A glutamate on one of the target's helices sat at the centre of the site, where the nanobody's CDR1 and CDR3 loops met. The target was a cation-transporting ATPase from Pseudonocardiaceae, possibly a single domain of it. All structures were computed, and each verdict reflects a predicted interface rather than a measured affinity.

Target sequence: MSTASYTVTGMTCQHCVASVTEEIGEIAGVTDVAVDLPTGAVTVTSDDEISPDAVRDAVHEAGYQLV

Starting nanobody: EVQLVESGGGVVQPGGSLRLSCAASGFLIRHHRMYWYRQAAGIERELIASISPRGRRRYVDSVKGRFTISRDNSENTMYLQMNSLRAEDTGLYYCARKKLEYDGGIITLSRNLYYWGQGTLVTVSS

In silico complex, binder last:
């Protein structure tokens, strides 16, 4: 079990956060995603450590930017 | 409340085609990744296709080139066009969306939580 934290910019609404949350949840091995809407803070829990590139790709698929 | 209703299933000959529909209510499909799963008798549900909020489509190898996922945001409906159907495609087809929990400004997702439709049966008779 691995836990990593990220910050995503540009999420100004619930729909934005939902999209980002879902796309990160698509990464192989991810079991849980938590997003704090006011701050853009994202916590990712996974079976194994995941690559930062996979997280960046997921955030871009949702339409946003990883800091 | 989130509801998903599949339709378009039926009996078809091998090599035939069907188009499945998934009518969504309680949310806008444009904001969510949407999935098609299927379940044959005696085995677990299998992911077969998904479409992202931006329209990027993903398929498992067994259906690539034969199935096309699409959606119409104005009708809040997702589709699965199934061509070149085979006997192994027989099963109950579900549309799905991830279930998100909201608590005090925190949004959470867990891998195993989905909203599911009731399913629509596809039978490919040989």
């Amino acid at each position: 079990m691995s836990t990593a934290s990220y910050t995503v910019t540009g999420m100004t609404c619930q729909h934005c956060v939902a999209s980002v949350t879902e796309e990160i949840g698509e990464i192989a091995g991810v079991t849980d995603v938590a997003v704090d809407l006011p701050t853009g803070a994202v916590t990712v829990t996974s079976d194994d450590e995941i690559s930062p590139d996979a997280v960046r790709d997921a955030v871009h698929e949702a339409g946003y930017q990883l800091v | 409340e989130v509801q998903l209703v599949e339709s378009g299933g039926g009996v078809v000959q091998p090599g035939g085609s069907l188009r499945l529909s998934c009518a969504a209510s309680g949310f806008l499909i444009r904001h969510h990744r949407m999935y098609w799963y299927r379940q044959a008798a005696g085995i677990e549900r299998e992911l077969i296709a998904s479409i992202s909020p931006r329209g990027r489509r993903r398929y498992v190898d067994s259906v690539k080139g034969r199935f096309t996922i699409s959606r119409d945001n104005s009708e809040n409906t997702m589709y699965l066009q199934m061509n070149s159907l085979r006997a192994e495609d027989t099963g109950l087809y579900y549309c799905a969306r991830k279930k998100l929990e909201y608590d005090g400004g925190i949004i959470t997702l867990s891998r195993n939580l989905y909203y599911w439709g009731q399913g629509t049966l596809v039978t490919v008779s040989s």

Residues are numbered sequentially along each chain, not by an antibody scheme, and all mutations were in the binder. Initially, CDR1 faced the central glutamate, target Glu22, and its neighbours Glu23 and Glu26. CDR2 reached target Glu61, while CDR3 paired its backbone with the target segment from Thr31 to Leu37.

The variant combining H32N and R97N was predicted to bind worse than the start. In CDR1, Asn32 preserved the histidine's hydrogen bond and packing with target Glu22, while CDR3 position 97 lost only a glancing contact with it. Binder Lys98 even gained a salt bridge to target Glu26, so the contacts did not explain the result, and neither mutation could be singled out.

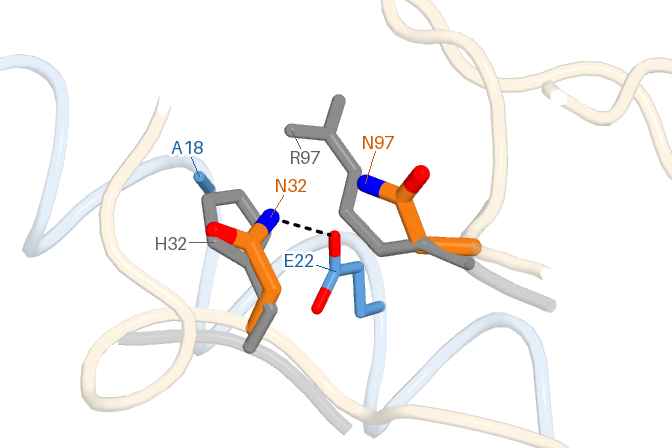
H32N and R97N near target Ala18 and Glu22, with old side chains gray, new ones orange and target residues blue. Only one of the repeated predictions is pictured each time, with dashes for its possible hydrogen bonds; the text goes by what most predictions agree on, which may be fewer bonds.

H31P with L100Y also underperformed the start in silico. Pro31 in CDR1 still met target His15 and Ser19, and Tyr100 in CDR3 still lay against target Ala18. Binder Leu109 lost its packing against target Val33, suggesting a shift in CDR3, but the two mutations were not separated.

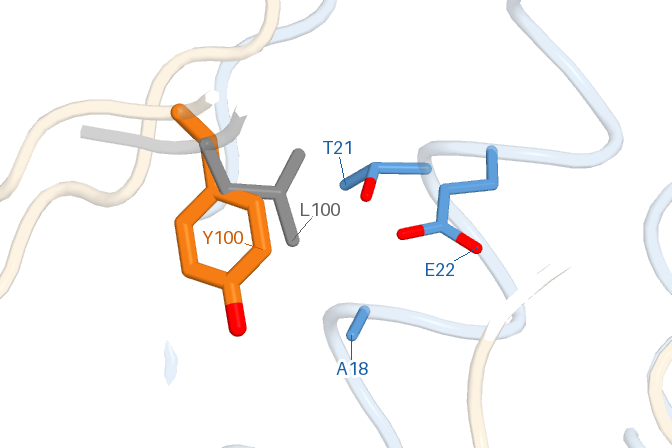
L100Y beside target Ala18, Thr21 and Glu22.

L109F, in CDR3, was predicted to be harmful. The leucine had nestled between helix and strand, against target Thr21, Glu22 and Val33. Phenylalanine kept the backbone hydrogen bond to Val33 but left Glu22 and reached Gly25 and Asp32, as though the ring could not settle in the same recess.

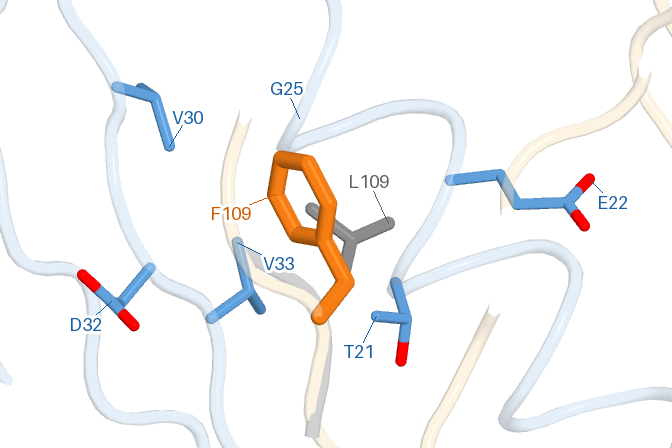
L109F among target Thr21, Glu22, Gly25, Val30, Asp32 and Val33.

With H32V, the nanobody was predicted to bind worse. Valine still touched target Glu22 but could not replace the histidine's hydrogen bond, which probably left the carboxylate less well satisfied.

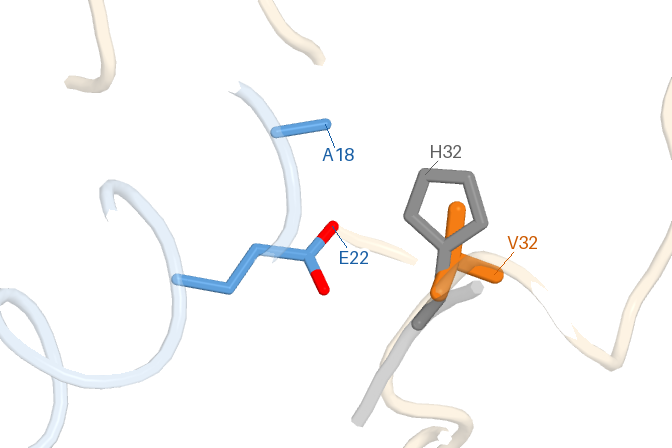
H32V beside target Ala18 and Glu22.

G105R outperformed the start in silico and became the running best. The CDR3 glycine had offered only a backbone hydrogen bond to target Leu37. Arginine kept that bond, lay against target Asp36 and Pro38, and formed a salt bridge with Asp36, so its length and charge both appeared to suit this end of the strand.

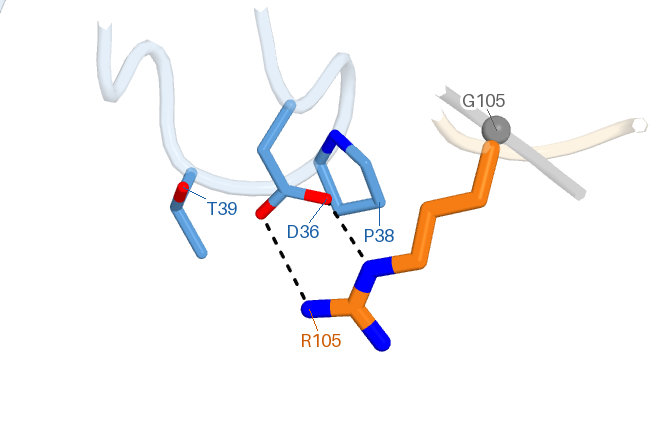
G105R near target Asp36, Pro38 and Thr39.

T108L, added to the Arg105 design, was predicted to be harmful. Both side chains rested on target Ala34 from the paired stretch of CDR3, and new salt bridges appeared elsewhere, so the contacts gave no explanation. Threonine's preference for extended strands may have mattered.

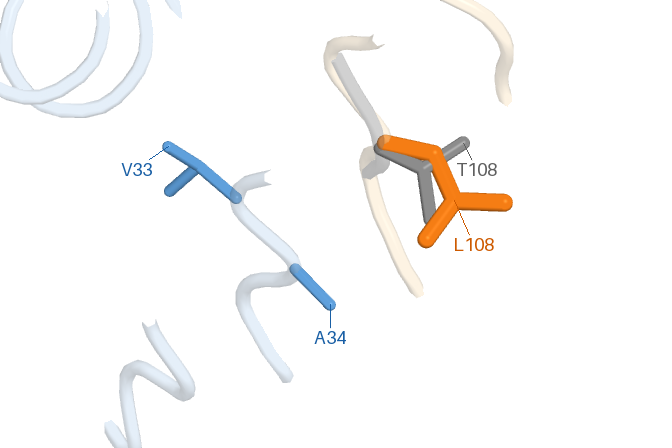
T108L beside target Val33 and Ala34.

R105A underperformed the running best in silico. Alanine retained the backbone bond to target Leu37 and touched Pro38, but lost both the packing and the salt bridge with Asp36. This supported the inference that arginine's advantage came from reaching the aspartate, beyond simply replacing a flexible glycine.

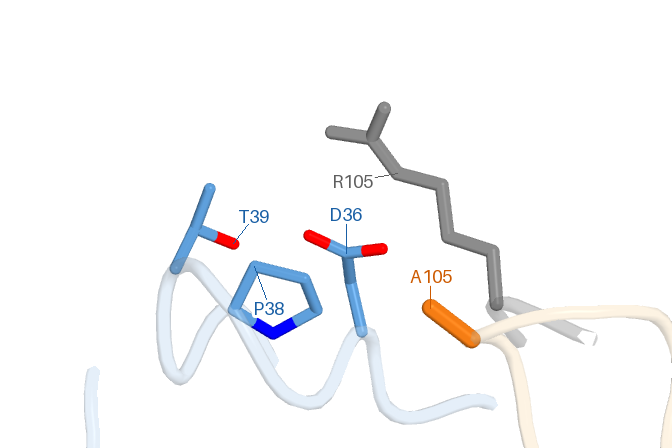
R105A near target Asp36, Pro38 and Thr39.

The L109I variant was predicted to bind worse. Isoleucine held on to target Thr21 and Val33 but, like phenylalanine, lost Glu22. Since leucine and isoleucine are isomers, the recess seemed to select for shape as well as hydrophobicity.

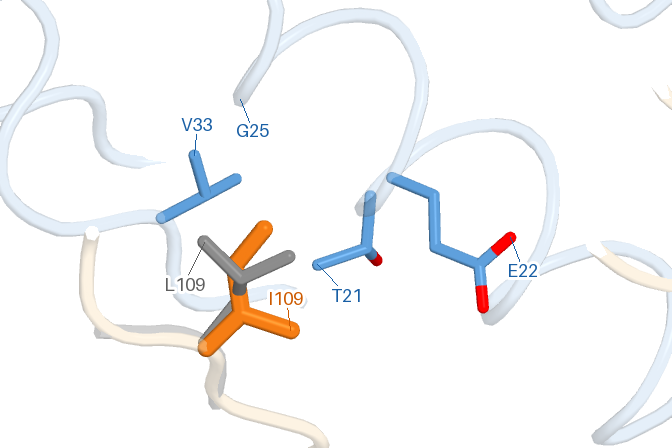
L109I among target Thr21, Glu22, Gly25 and Val33.

Y102S, also in CDR3, was predicted to be harmful. The tyrosine had covered target Gln14 and Leu37, whereas serine only grazed Gln14, and binder Leu109 no longer packed against target Val33. The broad ring probably helped to seat the loop.

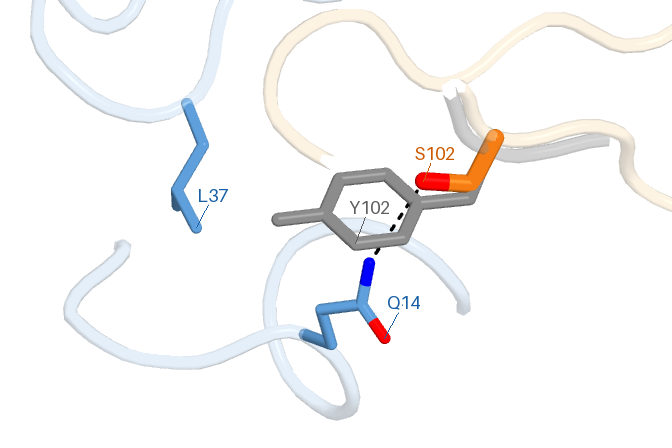
Y102S beside target Gln14 and Leu37.

In silico, L100T underperformed the running best. Leucine had lain along the target helix at Ala18 and Glu22, but the shorter, more polar threonine merely brushed Thr21. Packing between binder Leu109 and target Val33 again disappeared, consistent with a looser nonpolar patch.

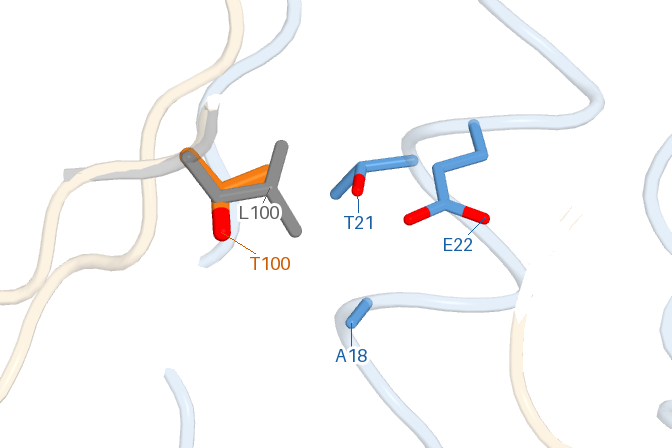
L100T beside target Ala18, Thr21 and Glu22.

R33S was predicted to be harmless, ranking about level with the running best, and was not kept. This CDR1 position retained its backbone hydrogen bond to target Glu22 but gave up a salt bridge to Glu23 and contact with Glu26. Binder Arg56 took over the pairing with Glu23, which may have compensated.

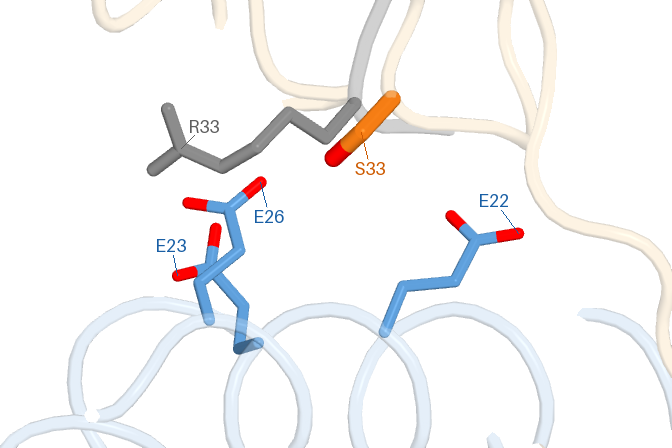
R33S near target Glu22, Glu23 and Glu26.

The H32K variant was predicted to bind worse. Lysine formed a salt bridge with target Glu22 in place of the histidine's hydrogen bond and packing, while CDR3 lost packing against target Val33 and Ala34. Charge alone apparently could not substitute for a compact polar ring.

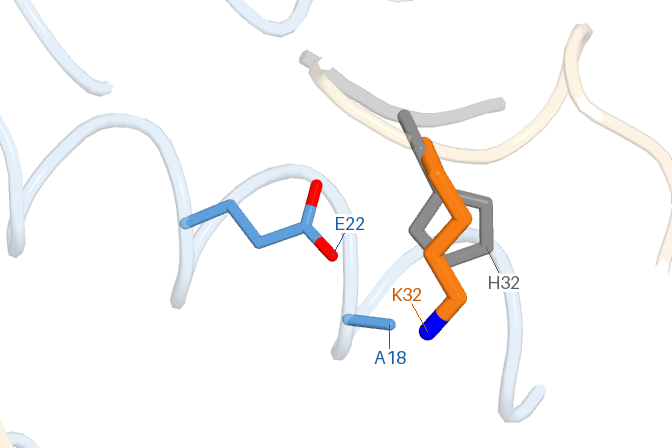
H32K beside target Ala18 and Glu22.

P53S, in CDR2, was predicted to be helpful and joined G105R in the running best. Proline had skimmed target Ser19 and Glu23, and serine made only faint contact with Ser19. The neighbouring binder Arg54, however, gained a hydrogen bond to the backbone of target Glu61 and contact with Ala62. Removing proline's constraint may have let the loop settle more closely.

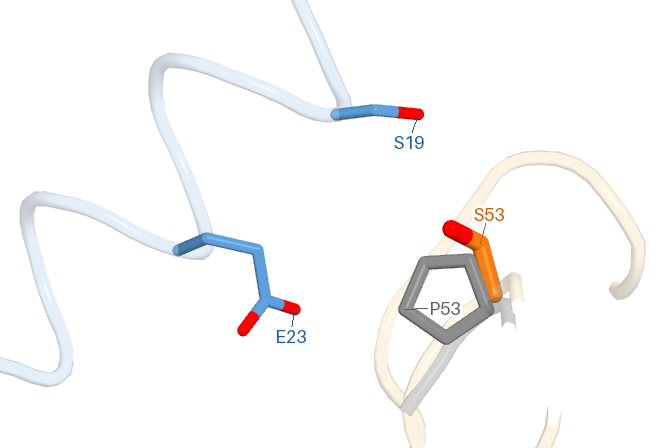
P53S near target Ser19 and Glu23.

I107V left predicted binding about the same and was not carried forward. Valine preserved this CDR3 position's packing against target Val17 and its backbone bond to Val35. It lost contact with target Gln14, which therefore seemed dispensable.

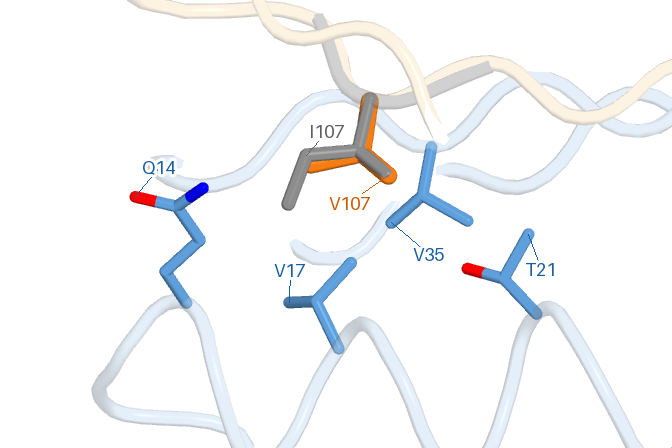
I107V among target Gln14, Val17, Thr21 and Val35.

K98R was likewise predicted to be harmless, and the running best stood. The CDR3 lysine had been at the fringe of the interface, whereas arginine hydrogen-bonded to the backbone of target Gly25 and formed a salt bridge with Glu26. These additions brought no evident benefit, perhaps because other binder residues already engaged Glu26.

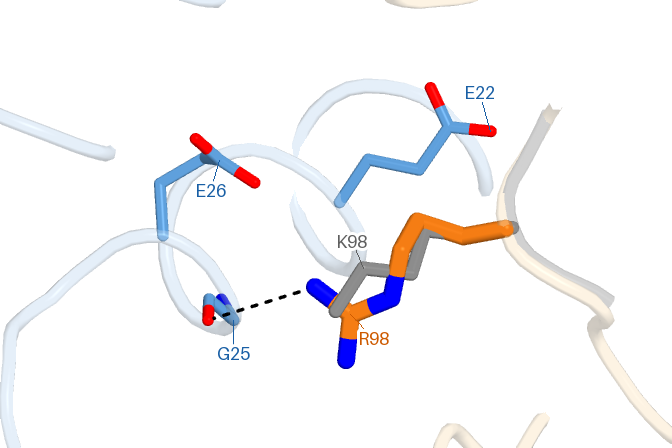
K98R near target Glu22, Gly25 and Glu26.

Together, S52Y and R111I underperformed in silico. In CDR2, Tyr52 leaned on target Glu23 and Glu61, and bonded to the Glu61 backbone instead of its side chain. In CDR3, Ile111 kept the backbone pairing with target Thr31 but forfeited the salt bridge to Asp47. The bridge between binder Arg58 and target Glu26 also vanished. Lost charge pairing or added bulk could have been responsible, but neither mutation was tested alone.

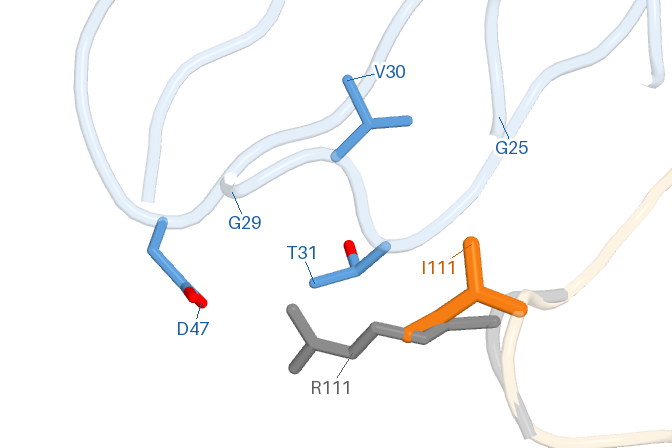
R111I among target Gly25, Gly29, Val30, Thr31 and Asp47.

The variant pairing S52N with S110R was predicted to bind better and became the running best. Asn52 maintained the hydrogen bond to target Glu61 and added contact with Glu23, while Arg110 in CDR3 replaced a hydrogen bond to target Asp32 with a salt bridge. Binder Ser53 also gained a hydrogen bond to target Ser19, although CDR3 lost some packing at target Gln14 and Ala34. Both mutations plausibly suited the acidic surface, and their contributions could not be separated.

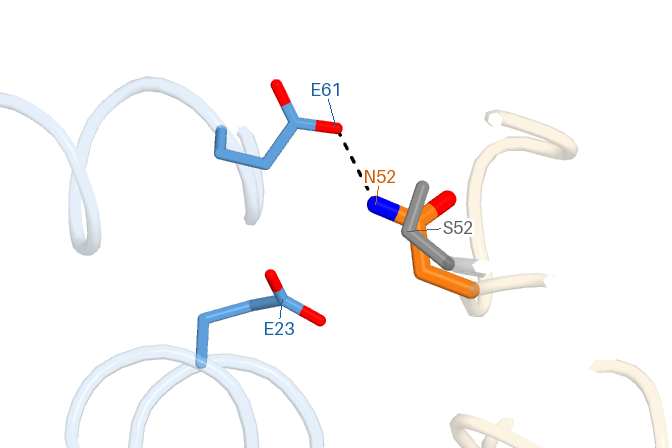
S52N beside target Glu23 and Glu61.

The best design overall carried S52N, P53S, G105R and S110R. It was predicted to bind far better than the start, and its interface was modelled with confidence.

Final nanobody: EVQLVESGGGVVQPGGSLRLSCAASGFLIRHHRMYWYRQAAGIERELIASINSRGRRRYVDSVKGRFTISRDNSENTMYLQMNSLRAEDTGLYYCARKKLEYDGRIITLRRNLYYWGQGTLVTVSS

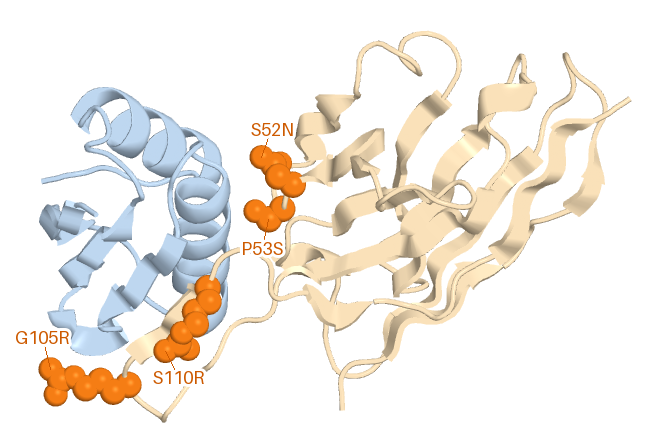
The whole final complex, with the target pale blue, the binder pale orange and side chains that differ from the start as orange spheres.

Overall, the predictions favored a binder whose CDR3 paired with the target strand through the backbone of positions 105, 107, 109 and 111, with arginines at 105, 110 and 111 meeting target Asp36, Asp32 and Asp47. Of these arginines, only Arg105 was tested in isolation. The same loop was best served by well-fitted nonpolar side chains: leucine at 100 and 109, the tyrosine ring at 102, and either isoleucine or valine at 107. Against the helices, the predictions favored histidine at binder position 32 for target Glu22 and serine over proline at 53, with a small hydrogen-bonding residue at 52 facing target Glu61.

The changes to avoid, by the same predictions, were shrinking binder positions 100, 102 or 105, reshaping Leu109, putting leucine at 108, and replacing His32 with valine or lysine. Although the site was acidic, positive charge was favored only in particular places: removing it at 33 made little difference, and adding it was predicted to harm at 32 but to help at 105, where the side chain also packed against the target.